# Editing a minibinder against 5-formyltetrahydrofolate cyclo-ligase

The target is 5-formyltetrahydrofolate cyclo-ligase from unclassified Gammaproteobacteria.

Target sequence: MTKKEARNNIKRHFSNLSTKQKINLDSKILKNFKKFIDTSKYQKIGSYFSLNNEVSTKGLNEYLDEKGINIFLPKISEVKNNKKLNFLEYSREDSLIENEYSVLEPSKRMNEIEIKDLDLILIPLRAVNKNLFRLGYGGGFYDFSLSGIKPIKCLGLGYEFQIVNDLDIEPHDLKLGGLITPEGYFKNAL

Starting binder: SEQEITRAAHRLVERLSAEGADPLEMSREYKRRAEALPPDDPLAIFLMQTANAFHFEATLRRSR

The two are predicted to dock like this:
Amino acid sequence: MTKKEARNNIKRHFSNLSTKQKINLDSKILKNFKKFIDTSKYQKIGSYFSLNNEVSTKGLNEYLDEKGINIFLPKISEVKNNKKLNFLEYSREDSLIENEYSVLEPSKRMNEIEIKDLDLILIPLRAVNKNLFRLGYGGGFYDFSLSGIKPIKCLGLGYEFQIVNDLDIEPHDLKLGGLITPEGYFKNAL
Amino acid sequence: SEQEITRAAHRLVERLSAEGADPLEMSREYKRRAEALPPDDPLAIFLMQTANAFHFEATLRRSR
């Protein structure tokens, strides 16, 4: 299955989810995150602000904030054609603004963290294969920015239909250390 | 170590799958065994990882 075919198939799966179904799946993922991830090990987590075609992080980000964990959200570089994501400290009271990719980002100057200093990074995806190589949204931002980051720090959030057996993978595609789904937590044998 | 537990779970899933074990049945059985133990017990952690790995195998087979 090509990357284009996989993205199209996953887009159809998302469009077939009712609001109720998506809320239920996102709730199960949050329950599994709480069950399987020992947050006492982490102080600084890279998260994301979810789009409708992603696993929702709204409840998860609230949970991490309640645990006293510093959350950092990705912001695209202001330099054109630079695929580097900058992770900026965020709290729930901070303002968010929409960027040129229609993605919400922190609106005020915040403490930036070097990606290597994040303890864990929550990663949105279109698909994953049997070896937890990630298919993203086509921009290459996570693949470029997390190049050289140990897979054990990279935690994917996904629905069961995003697991694809015969997905075409390239050498630079991001490898995940684990995947949380509504049905459980699959750790990669790294 | 945590990685050793994960690798052991993967090896068990691979071995039992080669012997013809049904991944959904095995996932349910290993989950049941894990839940009969304290959740921080290293054996419970191994059993739960094995259950999750069997479920992942079942999902991969449906996607083929």

All structures and binding effects here are computed rather than measured, and may be mistaken.

## The binder's outer helices and a connecting loop

Does p.Thr6Arg/p.Arg62Met leave the target bound more firmly than the starting design does? No, far less firmly in the prediction, so the start remains the reference, the best design so far.

In the binder's first helix, Thr6 rests against target Lys187, while Arg62 in its third helix forms a salt bridge with target Glu160. The variant docks differently: Arg6 only grazes target Leu104, and Met62 brushes target Ile76, Gly139 and Phe141. Placing a positive charge beside a lysine and removing a charge pair could each disfavor the original arrangement.

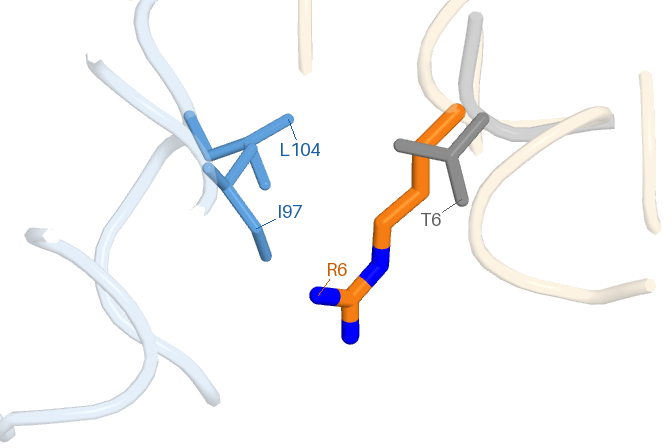
The p.Thr6Arg edit near target Ile97 and Leu104 (blue), with the old side chain gray, the new one orange and the old binder laid onto the new pose. The close-ups each come from a single predicted structure, whose polar contacts are dashed; the description keeps to bonds found in a majority of the models.

Would p.Glu2Gln/p.Leu60Phe be worth keeping? No, predicted binding declines sharply.

Binder Glu2 pairs with target Lys41, and binder Leu60 nestles against the target's loop residues Lys130, Ile163 and Asn165. Glutamine removes the charge and phenylalanine may crowd the loops, but the variant cannot be placed reliably, so neither explanation can be checked.

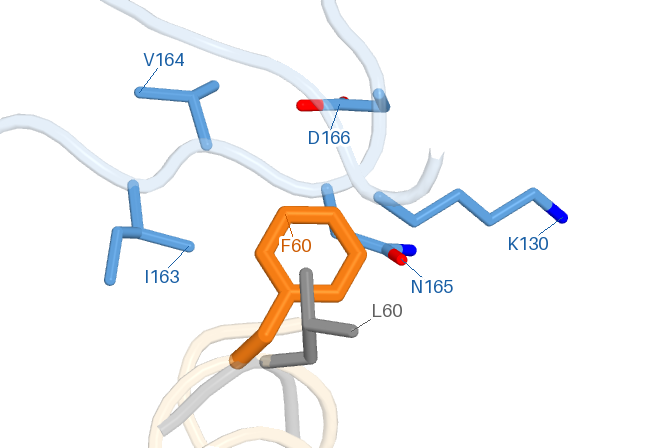
The p.Leu60Phe edit, overlaid on the earlier pose, near target Lys130, Ile163 and Asn165.

Where does p.Pro38Asp stand in binding the target? About level with the reference in the prediction, and it is not carried forward. Neither side chain makes a lasting target contact from this binder loop, which probably explains the indifference.

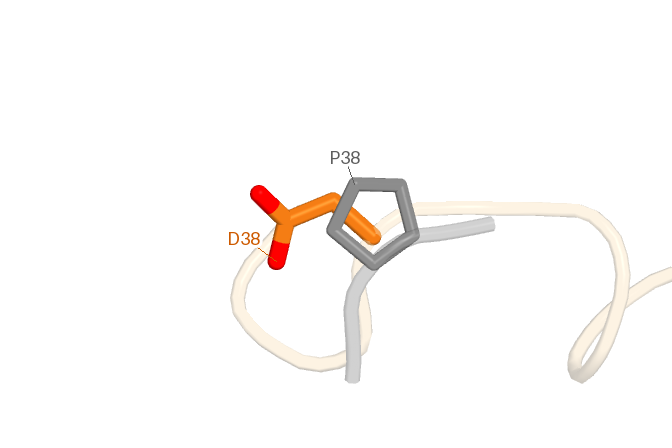
The p.Pro38Asp edit, with no target residue close enough to draw.

## Along the target strand from Gly184 to Lys187

Does p.Ser17Leu/p.Gln49Glu make a better or a worse binder? A better one, as modelled, and it becomes the reference.

In the third helix, Gln49 already lies against target Lys187. Glutamate, similar in shape but negatively charged, preserves that packing and adds a salt bridge. Position 17 in the first helix has no steady target contact before or after. The charge pair is a plausible explanation, although this round does not separate the edits.

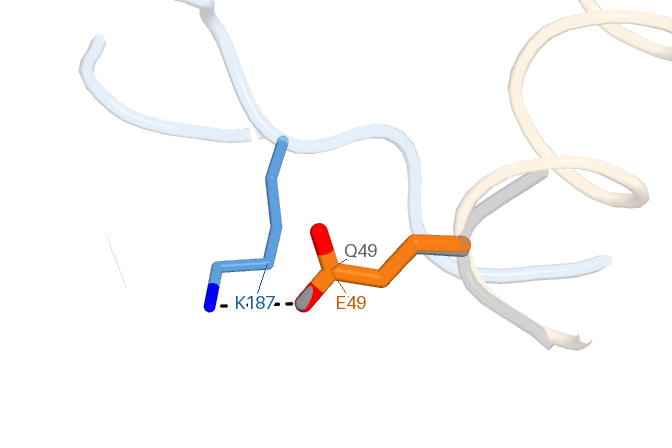
The p.Gln49Glu edit beside target Lys187.

Is the target held more firmly with p.Asn52His? Yes, more firmly by prediction, and the edit joins the reference.

Binder Asn52 touches target Tyr185 and hydrogen-bonds to its backbone. Histidine retains both interactions and also reaches target Phe36 and Gly184. Its ring seems to fill more space while still offering a nitrogen for hydrogen bonding to the strand.

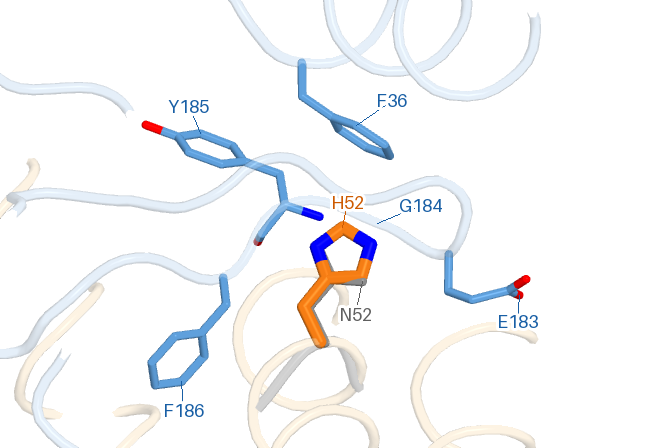
The p.Asn52His edit among target Phe36, Gly184 and Tyr185.

If p.His10Trp/p.Ser63Val were adopted, would binding benefit? No, it is expected to fall steeply, and both edits are dropped.

In the reference, His10 lies against target Phe186 and Ala189 and hydrogen-bonds to the backbone of Lys187. Binder Ser63 bonds to the backbone of target Asn165. The variant yields no trustworthy complex. Tryptophan may be too large to preserve the first bond, and valine lacks a hydroxyl for the second.

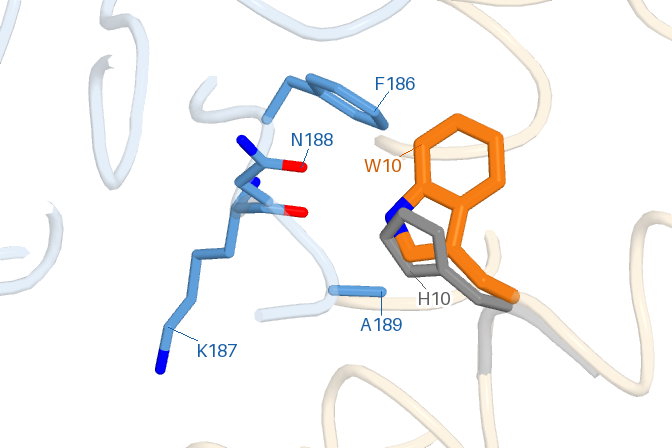
The p.His10Trp edit, superimposed on the earlier pose, beside target Phe186, Lys187 and Ala189.

Where does p.Thr6Tyr/p.His52Val/p.Phe56Tyr/p.Ser63Thr place the binder? Far behind the reference in predicted binding.

No dependable docking emerges. The edits alter Thr6's contact with target Lys187, the two residues that bond to the backbones of target Tyr185 and Asn165, and Phe56, which sits among target Lys130, Leu132, Ile163 and Phe186. Valine's side chain cannot hydrogen-bond, and a tyrosine hydroxyl may suit the largely nonpolar patch around Phe56 poorly, but no single edit can be blamed.

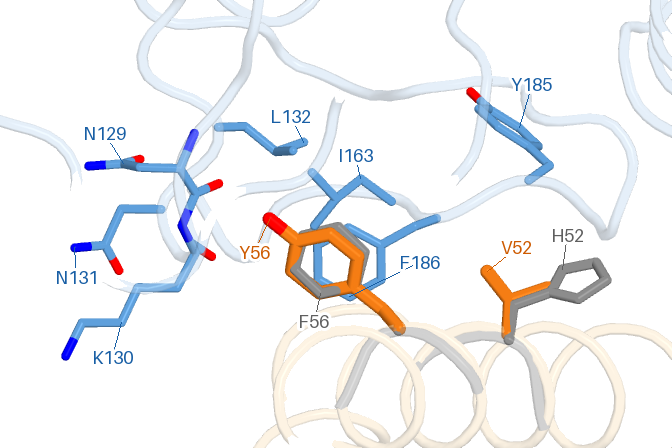
The p.Phe56Tyr/p.His52Val edits, overlaid on the earlier pose, near target Leu132, Ile163, Tyr185 and Phe186.

Is the binder better or worse with p.His52Tyr alone? Much worse, according to the prediction, so histidine stays.

Tyrosine still touches target Phe36, Gly184 and Tyr185, but the hydrogen bond to Tyr185's backbone disappears. So does the salt bridge between binder Glu35 and target Lys35. The longer side chain may shift the binder, and ring packing alone appears insufficient here.

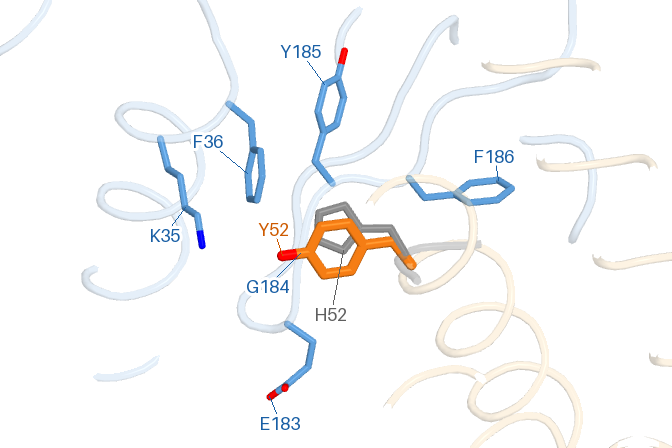
The p.His52Tyr edit with target Lys35, Phe36, Gly184 and Tyr185.

## The target's lysines and the binder's middle helix

Does p.Glu2Ser/p.Thr6Phe tighten the hold on the target? No, the modelled hold is far weaker, and the reference stands.

The binder no longer finds a convincing position. Serine cannot reproduce Glu2's salt bridge to target Lys41, and phenylalanine may be too bulky where Thr6 meets target Lys187. Either edit, or both, could be responsible.

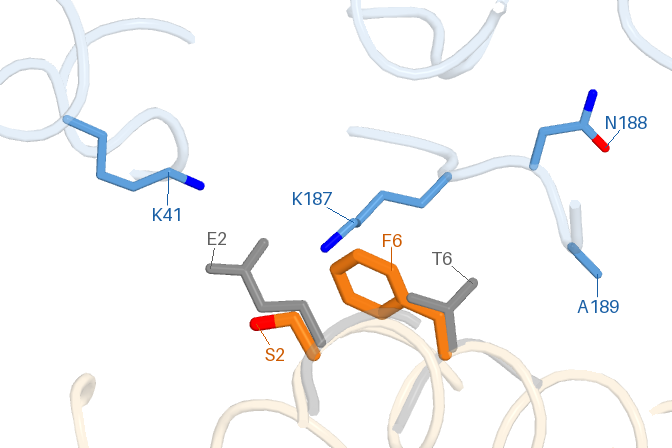
The p.Glu2Ser/p.Thr6Phe edits, laid onto the earlier pose, near target Lys41 and Lys187.

Is p.Ser27Ala worth adopting? Not especially: computed binding barely changes, and serine is retained. This position in the second helix makes no steady target contact with or without its hydroxyl.

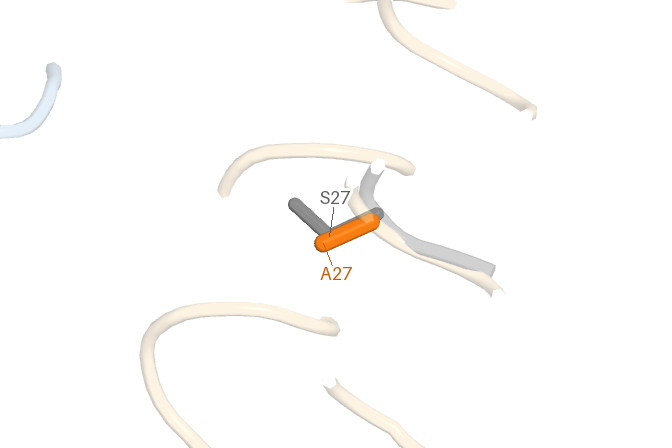
The p.Ser27Ala edit, with no target residue within drawing distance.

How does p.Glu49Arg compare with the reference? It falls far behind in predicted binding, so glutamate stays.

Binder Glu49 both touches target Lys187 and pairs with its charge. Arginine would bring a longer, positive side chain to that lysine, and no reliable complex results. Repulsion is a reasonable inference, consistent with neutral glutamine being tolerated and glutamate belonging to an improved design.

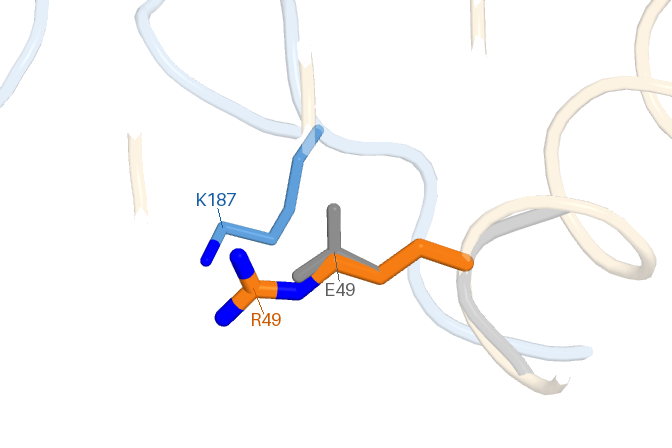
The p.Glu49Arg edit, superimposed on the earlier pose, beside target Lys187.

## Around target Glu160 and Ile163, and the binder's ends

Does p.Ser1Asn/p.Arg15Lys/p.His55Asn/p.Thr59Ala give a better or a worse binder? A better one by prediction, and all four edits enter the reference.

Binder positions 1 and 15 have no lasting target contact in either form. Asn55 keeps histidine's hydrogen bond to target Glu160 but gives up its contact with Glu183. Ala59 still touches target Ile163, while losing threonine's packing and hydrogen bond with Glu160. Nearby, binder Ser63 gains contact with target Val164. Smaller side chains might let the helix end settle closer, but the contacts do not clearly explain the gain.

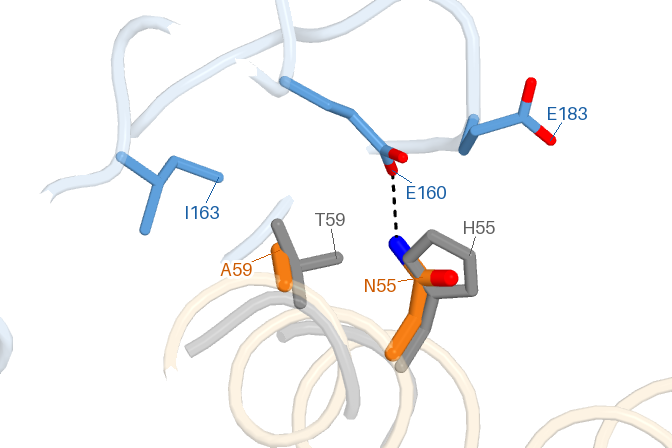
The p.Thr59Ala/p.His55Asn edits with target Glu160, Ile163 and Glu183.

Does p.Leu60Gly leave the target more firmly bound? No, far less firmly as computed, and leucine is kept.

Binder Leu60 leans on target Lys130 and Ile163, and without its side chain the docking becomes uncertain. Glycine removes that nonpolar surface and may also loosen the helix carrying the neighboring contacts.

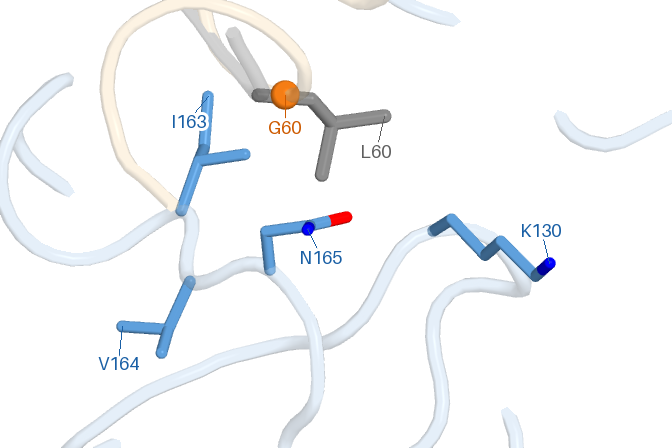
The p.Leu60Gly edit, overlaid on the earlier pose, near target Lys130 and Ile163.

Would p.Glu2Leu/p.Ala53Met/p.Asn55Val/p.Phe56Gln be worth keeping? No, expected binding drops greatly.

There is no credible complex to inspect. Leucine and valine remove the polar groups that engage target Lys41 and Glu160. Methionine may crowd target Phe186, which the small Ala53 already touches, and glutamine puts an amide where Phe56 covers a hydrophobic patch. Their separate costs are unknown.

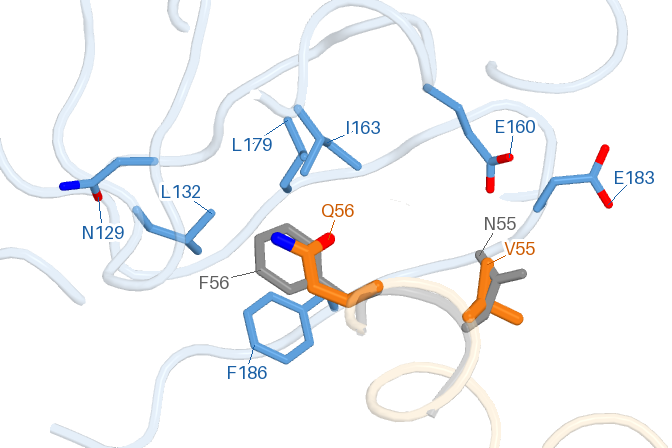
The p.Phe56Gln/p.Asn55Val edits, laid onto the earlier pose, near target Leu132, Glu160, Ile163 and Phe186.

Where does p.Glu2Phe/p.Glu49Tyr/p.Asn55Gln/p.Arg64Ala stand? Far behind in predicted binding, leaving the reference unchanged.

Its placement on the target is unresolved. Uncharged rings cannot replace the salt bridges to target Lys41 and Lys187. The longer Gln55 may misalign the bond to target Glu160, and Ala64 may not reach target Asn165 as arginine does. Any of these could contribute.

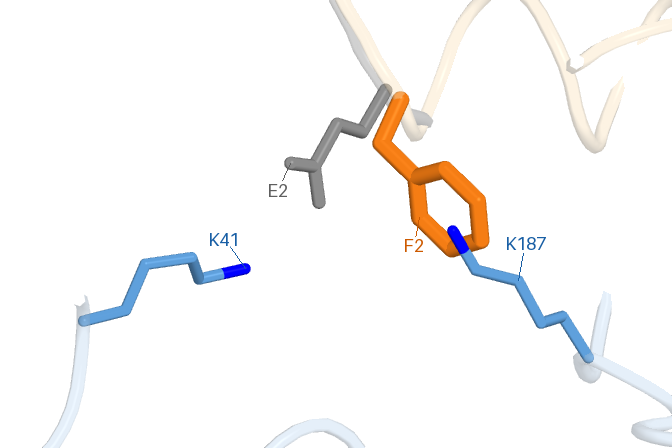
The p.Glu2Phe edit, superimposed on the earlier pose, near target Lys41 and Lys187.

## The whole interface

The best design carries p.Ser1Asn/p.Arg15Lys/p.Ser17Leu/p.Gln49Glu/p.Asn52His/p.His55Asn/p.Thr59Ala. It is predicted to bind far better than the start, with a confidently modelled interface.

Final binder: NEQEITRAAHRLVEKLLAEGADPLEMSREYKRRAEALPPDDPLAIFLMETAHAFNFEAALRRSR

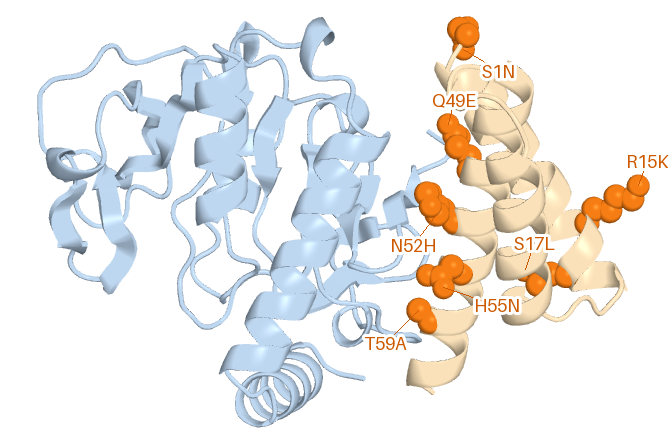
The final complex, with the target pale blue, the binder pale orange and side chains that differ from the start as orange spheres.

The predictions favor a binder whose third helix carries most of the interface. Single edits support glutamate at 49 facing target Lys187, histidine at 52 to combine packing with a bond to target Tyr185's backbone, and leucine at 60 against target Lys130 and Ile163. They argue against arginine, tyrosine and glycine at those respective positions.

Combined edits give less certain guidance. They favor nonpolar Phe56 on the target's hydrophobic patch, compact residues at 6, 53 and 59, and hydrogen bonding from His10, Asn55 and Ser63. They also favor charged Glu2 and Arg62 opposite target Lys41 and Glu160. Designs that strip out these polar partners or add bulk at 6 or 53 fare poorly in the predictions.